The nanobody covered a surface formed by a short strand, its flanking loops and a neighboring helix on a DUF6894 domain-containing protein from Sphingomonadales. Every structure and binding effect described here was calculated, not measured.

Target sequence: MTRYYFHLYNDEITHDEEGMELADLDAAREWGRREVQYQAAESVKAHGHLILSHRLVICDAGGEVATITFGDVVRVG

Starting nanobody: QVQLQESGGGLVQAGGSLRLSCAASGTISSINYMGWYRQAPGKERELVAGIFMTGYTDYADSVKSRFTISRDNAKNTVYLQMNSLKPEDTAVYYCAAISPGPRREDYWGQGTQVTVSS

The predicted pose of the binder on its target:
């Protein structure tokens, strides 16, 4: 199991200083997808926009291991 | 505000089984992940098993195939079925709930003792 950090790059940059212990990267990606879903909804509520290139960057102790964009999670129809 | 109430701990002989329960109340719609962590004397707290709102499950390698995490959405309760218990599973087991967002909030239960005797 590994501690993962989830850094948000939307209208500002929010660093995750505490992190979260998860069993593997697949679990970290699952959490990240839920977080992006949440953050995309908040962007619409707070700013009236949805910018698909906004993203969540997942790091471990060795650095960046994944990136999830808002466009990866949200479907626009 | 989320409150977690754990139950099901106790003393059991090696090879036995226990079922832990964690009931969540309060603003539970904000919870993304619930799980079980354990801490043995002199050791760091470690992940045992977790379950996402999607139903995706996450297990530590040391308990894989022996422990099963499940969720009853109607009762907002997470269960940990622990089979084939070993003395090394002896620890205080903590339920945890984690909310999403940049100011992530972690909620913890008081812990329940599991003791596996040989």
């Amino acid at each position: 199991m590994t501690r993962y950090y989830f850094h948000l790059y939307n209208d500002e940059i929010t660093h995750d200083e505490e992190g979260m212990e998860l069993a593997d990267l697949d679990a970290a990606r699952e959490w990240g997808r839920r977080e992006v879903q949440y953050q995309a909804a908040e962007s619409v509520k707070a700013h009236g926009h949805l910018i698909l290139s906004h993203r969540l960057v997942i790091c471990d102790a060795g650095g960046e291991v994944a990136t999830i964009t808002f466009g990866d999670v949200v479907r626009v129809g | 505000q989320v409150q977690l109430q754990e139950s099901g701990g106790g003393l059991v002989q090696a090879g036995g089984s226990l079922r832990l329960s964690c009931a969540a109340s309060g603003t539970i719609s904000s919870i993304n992940y619930m799980g079980w962590y354990r801490q043995a004397p002199g050791k760091e707290r470690e992940l045992v098993a977790g379950i996402f709102m999607t139903g995706y499950t996450d297990y530590a390698d040391s308990v894989k195939s022996r422990f099963t995490i499940s969720r009853d959405n109607a009762k907002n309760t997470v269960y940990l079925q622990m089979n084939s218990l070993k003395p090394e599973d002896t620890a205080v087991y903590y339920c945890a709930a984690i909310s999403p967002g940049p100011r992530r909030e972690d909620y913890w239960g008081q812990g329940t003792q599991v003791t596996v005797s040989s």

Numbering runs sequentially along each chain, without an antibody scheme. The target's Met20, Leu22 and Trp31 formed a hydrophobic patch, bordered by Arg34 and acidic residues including Asp16, Glu18, Asp26, Glu30 and Glu35. The binder's CDR1 and CDR3 met over this patch, CDR2 lay against the start of the helix, and the framework reached the target's Met1 and Leu22.

The first variant changed the binder's phenylalanine 52 to tyrosine in CDR2, where the ring had rested against the target's Ala27, Glu30 and Trp31. It was strongly disfavored by the calculation, so the starting design remained the template, the best design so far. No reliable complex was predicted, perhaps because the added hydroxyl found neither room nor a partner against the helix.

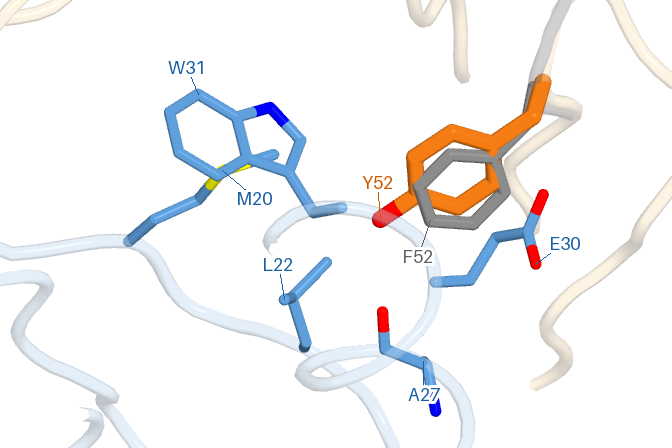
Phenylalanine 52 to tyrosine is overlaid on the earlier pose near target Ala27, Glu30 and Trp31, with the old side chain gray, the new one orange and target residues blue. Dashes in these pictures mark polar contacts in a single prediction; the discussion ignores those that don't recur across predictions.

The next variant combined tyrosine 33 to arginine in CDR1 with glycine 101 to phenylalanine in CDR3. The tyrosine had covered the target's Met20, Leu22 and Trp31, and the glycine backbone had hydrogen-bonded to Glu35. The pair came out far behind in the prediction, with no dependable placement. A charge on the hydrophobic patch or added bulk in the loop could each have been responsible.

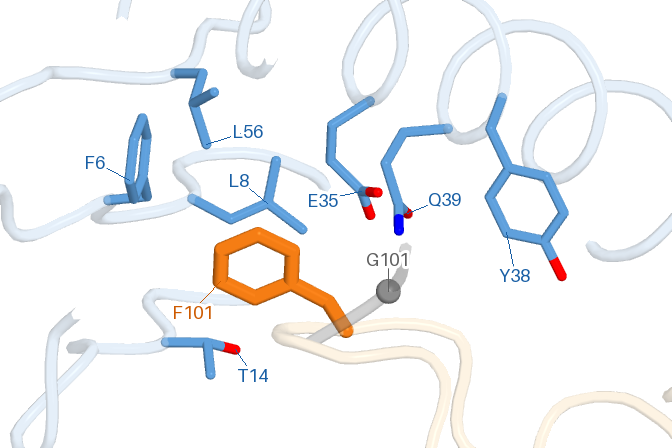
Glycine 101 to phenylalanine is shown near target Glu35, Tyr38 and Gln39.

Asparagine 32 to glutamine lengthened a CDR1 side chain that lay against the target's Arg34. This was computed to be highly favorable and became the template. Gln32 still touched Arg34, while the binder's Pro100 gained contact with target Trp31 and its Asp106 no longer sat close to the like-charged target Glu18. The longer amide may have let the loops settle more comfortably.

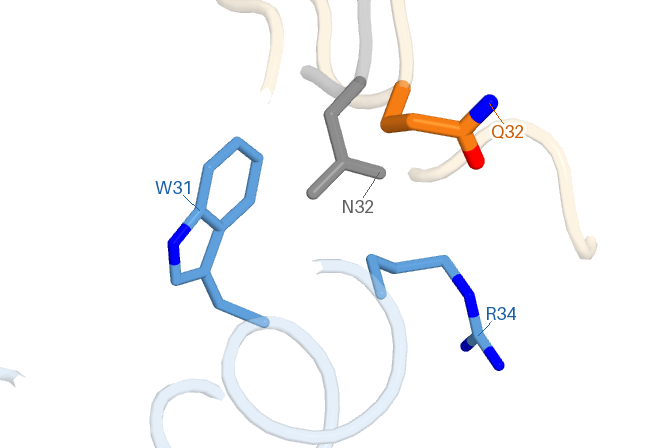
Asparagine 32 to glutamine appears beside target Trp31 and Arg34.

Tyrosine 56 to leucine removed a CDR2 ring that spanned the target's Asp26, Ala27 and Glu30. The variant came out about level in the prediction and was not kept. Leu56 reached only Glu30, but the binder's Phe52 picked up Ala27, which may have offset the loss.

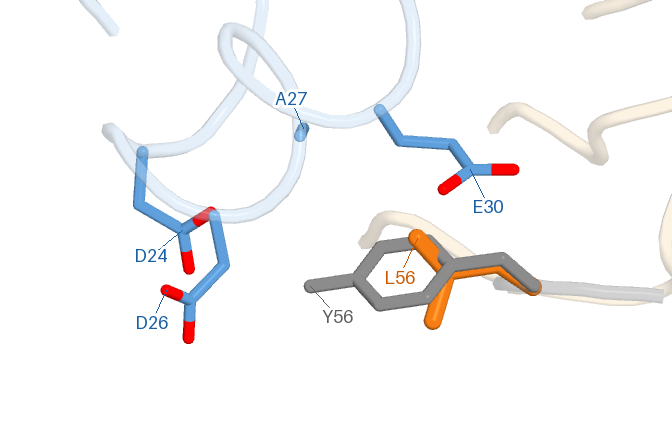
Tyrosine 56 to leucine is drawn with target Asp26, Ala27 and Glu30.

Glutamine 32 to tyrosine was then paired with proline 102 to leucine in CDR3. The glutamine had contacted the target's Arg34, and the proline had only grazed Thr14, Tyr38 and Gln39. The calculation disfavored the combination. Tyr32 stayed on Arg34 and Leu102 met target Leu8 and Thr14, but the binder's Pro100 lost Trp31 and Glu35. Contact at the edge had possibly come at the expense of the center.

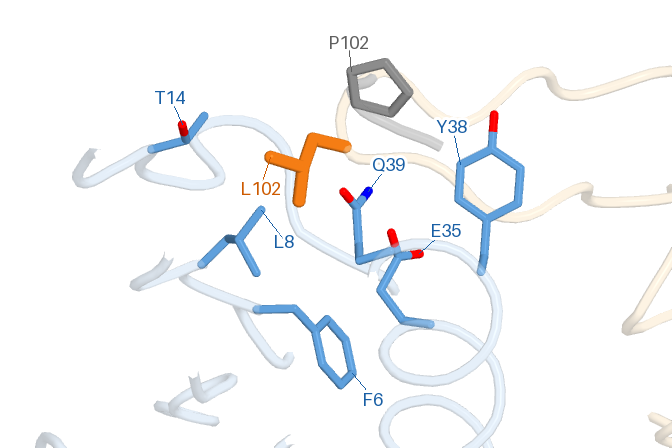
Proline 102 to leucine is shown among target Leu8, Thr14, Tyr38 and Gln39.

Glycine 101 to proline altered the CDR3 backbone where it hydrogen-bonded to the target's Glu35. It was computed to be very unfavorable, and the binder could not be placed with confidence. Proline lacks an amide hydrogen and restricts backbone angles, so it may have broken that bond or distorted the loop.

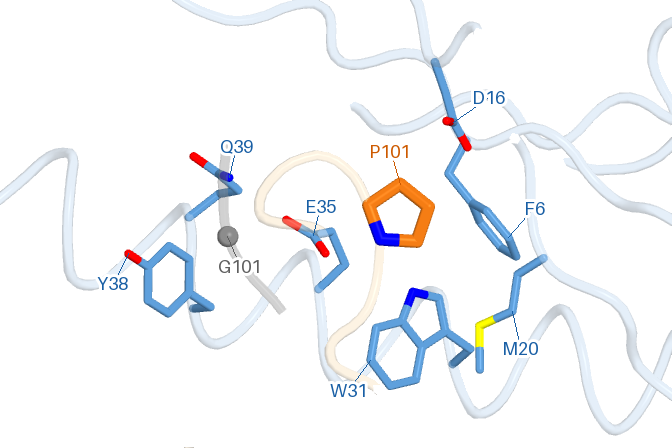
Glycine 101 to proline is overlaid on the earlier pose near target Trp31, Glu35 and Tyr38.

Tyrosine 56 to arginine put a positive charge where the ring had touched the target's Asp26, Ala27 and Glu30. It came out far behind in the prediction and yielded no trustworthy complex. Since leucine had been tolerated, this position seemed to need nonpolar packing more than a charge complementary to its acidic neighbors.

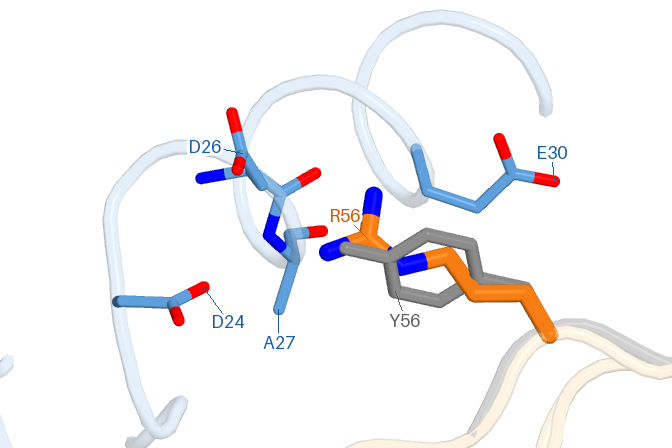
Tyrosine 56 to arginine is overlaid on the earlier pose beside target Asp24, Asp26, Ala27 and Glu30.

Arginine 104 to tryptophan replaced a CDR3 residue that formed a salt bridge with the target's Asp16 and lay across Met20 and Trp31. The calculation strongly disfavored it, leaving the binding mode unresolved. An indole offers hydrophobic surface but cannot form the salt bridge, and its rigid bulk may also have fitted poorly.

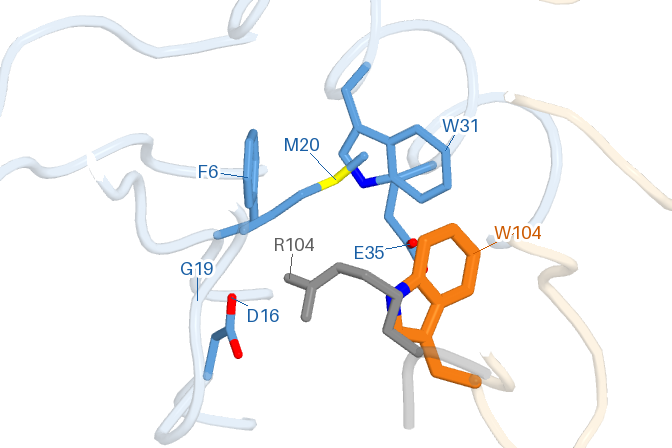
Arginine 104 to tryptophan is overlaid on the earlier pose near target Asp16, Met20 and Trp31.

Threonine 54 to valine in CDR2 came together with arginine 104 to phenylalanine. The threonine had hydrogen-bonded to the target's Glu30 and touched Arg34, while the arginine had paired with Asp16. The variant was computed to be highly unfavorable, with no reliable arrangement. Both replacements removed polar groups that engaged target acids, a plausible cost that could not be divided between them.

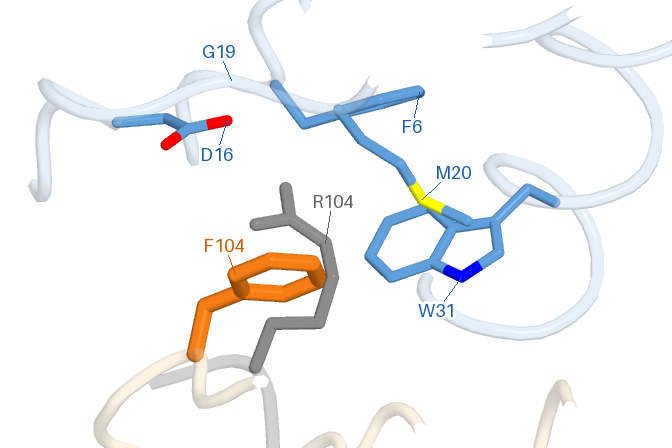
Arginine 104 to phenylalanine appears with target Asp16, Met20 and Trp31.

Another variant joined phenylalanine 52 to glycine with aspartate 58 to asparagine, both in CDR2. The ring had leaned on the target's Glu30 and Trp31. The aspartate had hydrogen-bonded to the Ala23 backbone and touched Ala27, close to the like-charged Asp24. The pair came out far behind in the prediction, and no convincing complex emerged. Losing the ring may have outweighed any relief of repulsion, though neither replacement was tested alone.

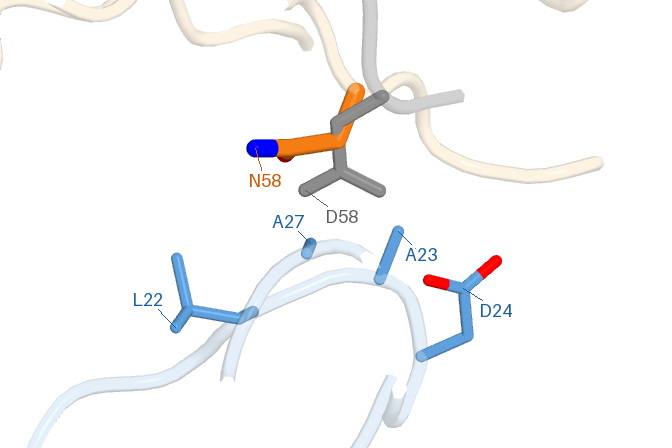
Aspartate 58 to asparagine is drawn near target Ala23, Asp24 and Ala27.

Aspartate 106 to glutamate extended a CDR3 residue that had no consistent contact with the target in the template. It was favored by the calculation and carried forward alongside Gln32. Glu106 made no lasting contact either, so the interface did not explain the gain.

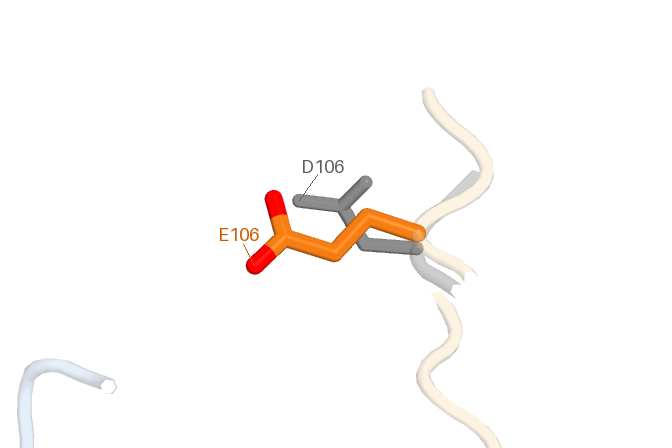
Aspartate 106 to glutamate is shown with no target residue close enough to draw.

Tyrosine 56 to leucine was repeated on this template, where the ring still met the target's Asp26, Ala27 and Glu30. It was computed to be roughly neutral and was not adopted. Leu56 only brushed Glu30, but new packing of the binder's Phe52 on Ala27 and Thr54 on Glu30 may have compensated.

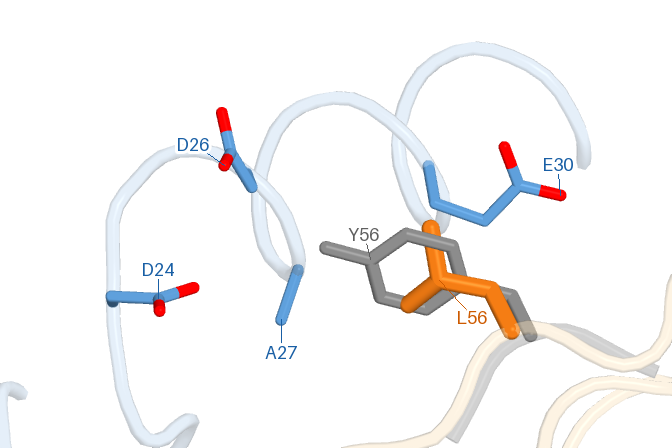
Tyrosine 56 to leucine appears beside target Asp26, Ala27 and Glu30.

Methionine 34 to valine in CDR1 was combined with glutamate 105 to proline in CDR3. Neither original residue had steadily touched the target. The variant came out ahead in the prediction and became the template. The new residues also stayed off the interface, but in the framework Leu47 gained a backbone hydrogen bond to target Glu21, and Ala60 reached target Met1. An indirect effect on loop shape or seating seemed likely, although it could not be assigned to either replacement.

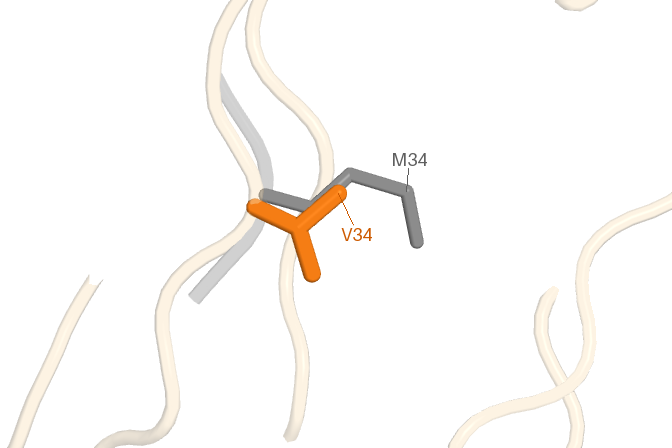
Methionine 34 to valine is shown without any nearby target residue.

Tyrosine 56 to leucine was next paired with tyrosine 59 to valine, also in CDR2. The former ring had covered the target's Asp26, Ala27 and Glu30, and the latter had skimmed Met1 and Ala23. The calculation found little difference, and the template stood. Leu56 kept Glu30 and Val59 grazed Ala23, while the binder's Phe52 gained Ala27 and its Asp58 gained Leu22, again suggesting compensation by neighbors.

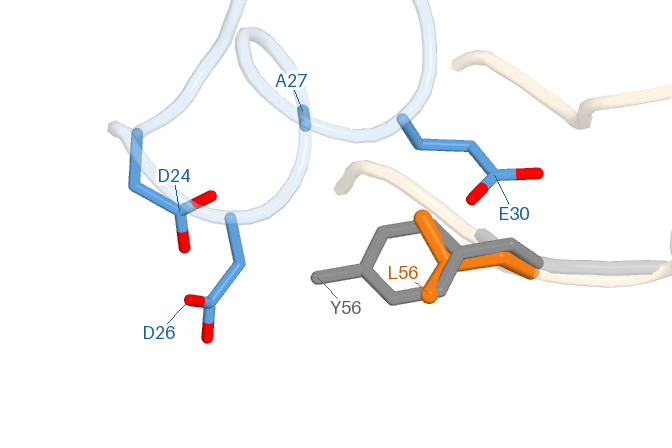
Tyrosine 56 to leucine is pictured with target Asp24, Asp26, Ala27 and Glu30.

Tyrosine 59 to valine was also made alone, removing the ring that lightly touched the target's Met1 and Ala23. It came out about even in the prediction and was set aside. Val59 retained only a faint contact with Ala23, so the ring apparently contributed little.

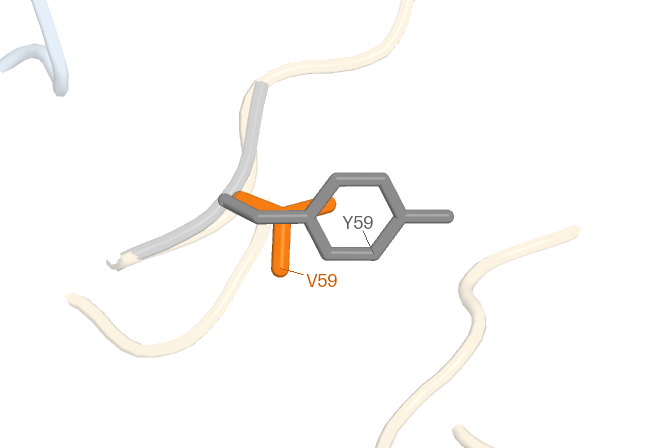
Tyrosine 59 to valine appears with no target residue near enough to include.

Tyrosine 33 to leucine placed a smaller, aliphatic side chain where the ring had covered the target's Met20, Leu22 and Trp31. This was computed to be unfavorable. Leu33 retained only Trp31, and the framework contacts of Leu47 with target Glu21 and Ala60 with target Met1 disappeared. Leucine was probably too short to span the patch.

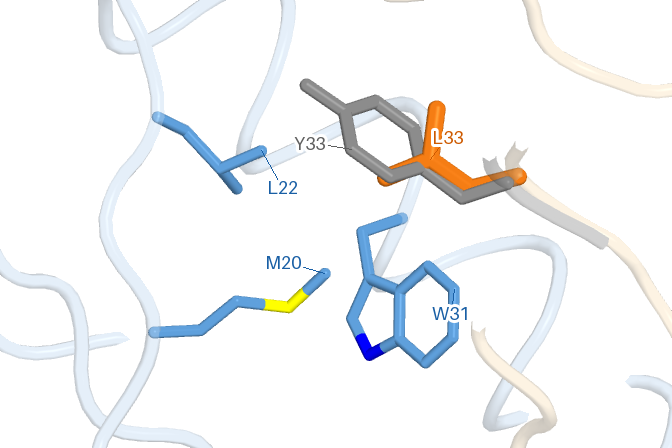
Tyrosine 33 to leucine is drawn against target Met20, Leu22 and Trp31.

Tyrosine 33 to histidine offered a different aromatic ring to the same target residues. It was heavily disfavored by the calculation, which gave no dependable complex. Together with the milder loss for leucine, this suggested that the position needed both reach and hydrophobic surface, and that a small, polar ring supplied too little of either.

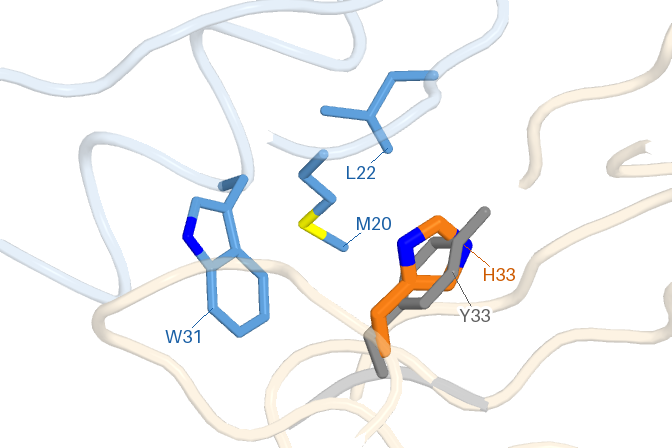
Tyrosine 33 to histidine is overlaid on the earlier pose against target Met20, Leu22 and Trp31.

Arginine 104 to phenylalanine was then tried by itself. The arginine had formed a salt bridge with the target's Asp16, hydrogen-bonded to the Gly19 backbone and rested on Gly19, Met20 and Trp31. The variant came out far behind in the prediction. Phe104 packed against target Phe6, Trp31 and Glu35, but the polar links were gone, as were the binder's Leu47 hydrogen bond and Ala60 contact. As with tryptophan, aromatic packing seemed a poor substitute for the charged group.

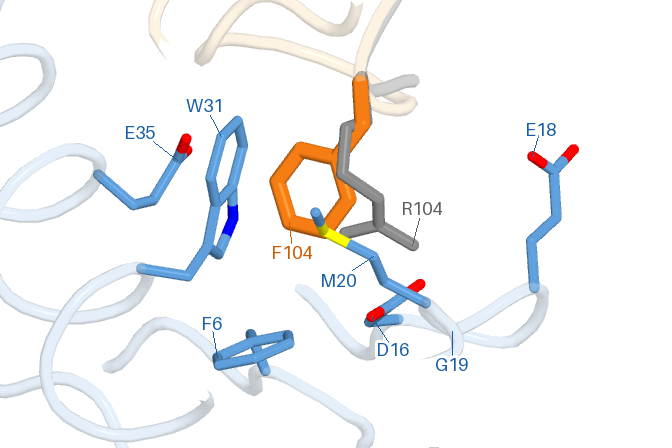
Arginine 104 to phenylalanine is shown among target Phe6, Asp16, Gly19, Trp31 and Glu35.

Serine 99 to methionine enlarged a CDR3 residue that only just reached the target's Trp31. It was computed to be about neutral and was not retained. Met99 still merely grazed Trp31, while the binder's Pro100 lost Trp31 and Glu35 and its Pro102 lost Tyr38. The contacts did not explain why those losses cost so little.

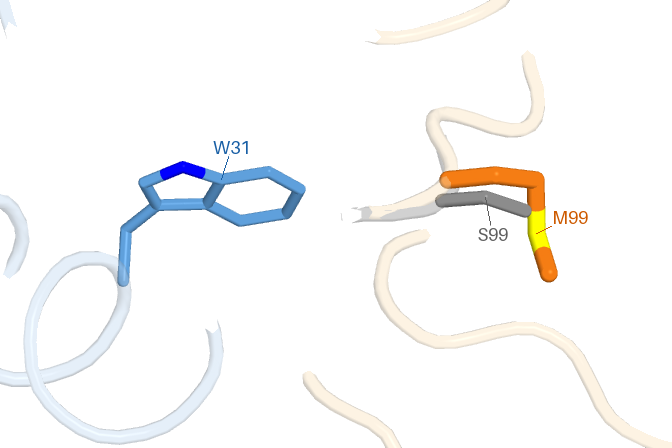
Serine 99 to methionine appears next to target Trp31.

The best design overall carried asparagine 32 to glutamine, methionine 34 to valine, glutamate 105 to proline and aspartate 106 to glutamate. It came out far ahead of the starting nanobody in the prediction, with a confidently modelled interface.

Final nanobody: QVQLQESGGGLVQAGGSLRLSCAASGTISSIQYVGWYRQAPGKERELVAGIFMTGYTDYADSVKSRFTISRDNAKNTVYLQMNSLKPEDTAVYYCAAISPGPRRPEYWGQGTQVTVSS

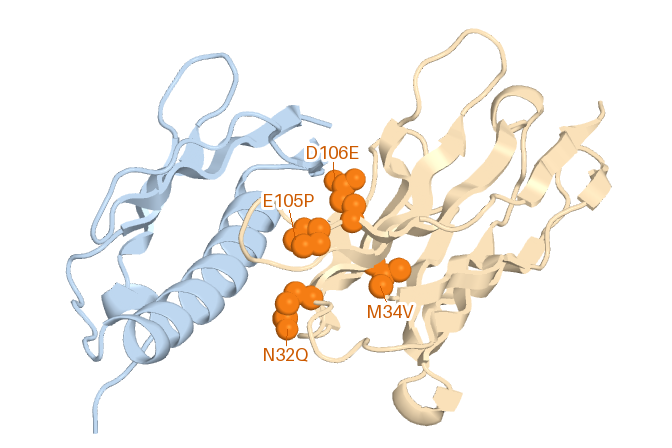
The whole final complex is shown with the target pale blue, the binder pale orange and side chains that differ from the start as orange spheres.

The predictions favored a binder that covered the target's hydrophobic patch and made specific polar links around it. On the binder, that meant the broad ring of Tyr33 across the patch, the nonpolar ring of Phe52 against the helix, and the long, positive Arg104 reaching target Asp16. Glutamine was preferred to asparagine at position 32, and glycine suited position 101, where the backbone met target Glu35. The binder's Thr54 and Asp58 supplied further hydrogen bonds, although their individual worth was never isolated. Position 56 accepted tyrosine or leucine, positions 59 and 99 tolerated the replacements tried, and gains outside the contact surface came from Glu106 and from Val34 together with Pro105.

The calculations argued against smaller or more polar residues at binder position 33, a hydroxyl on the ring at 52, proline at 101 and aromatics at 104. They also disfavored arginine at 56, so nearby target acids were not sufficient reason to add a positive charge.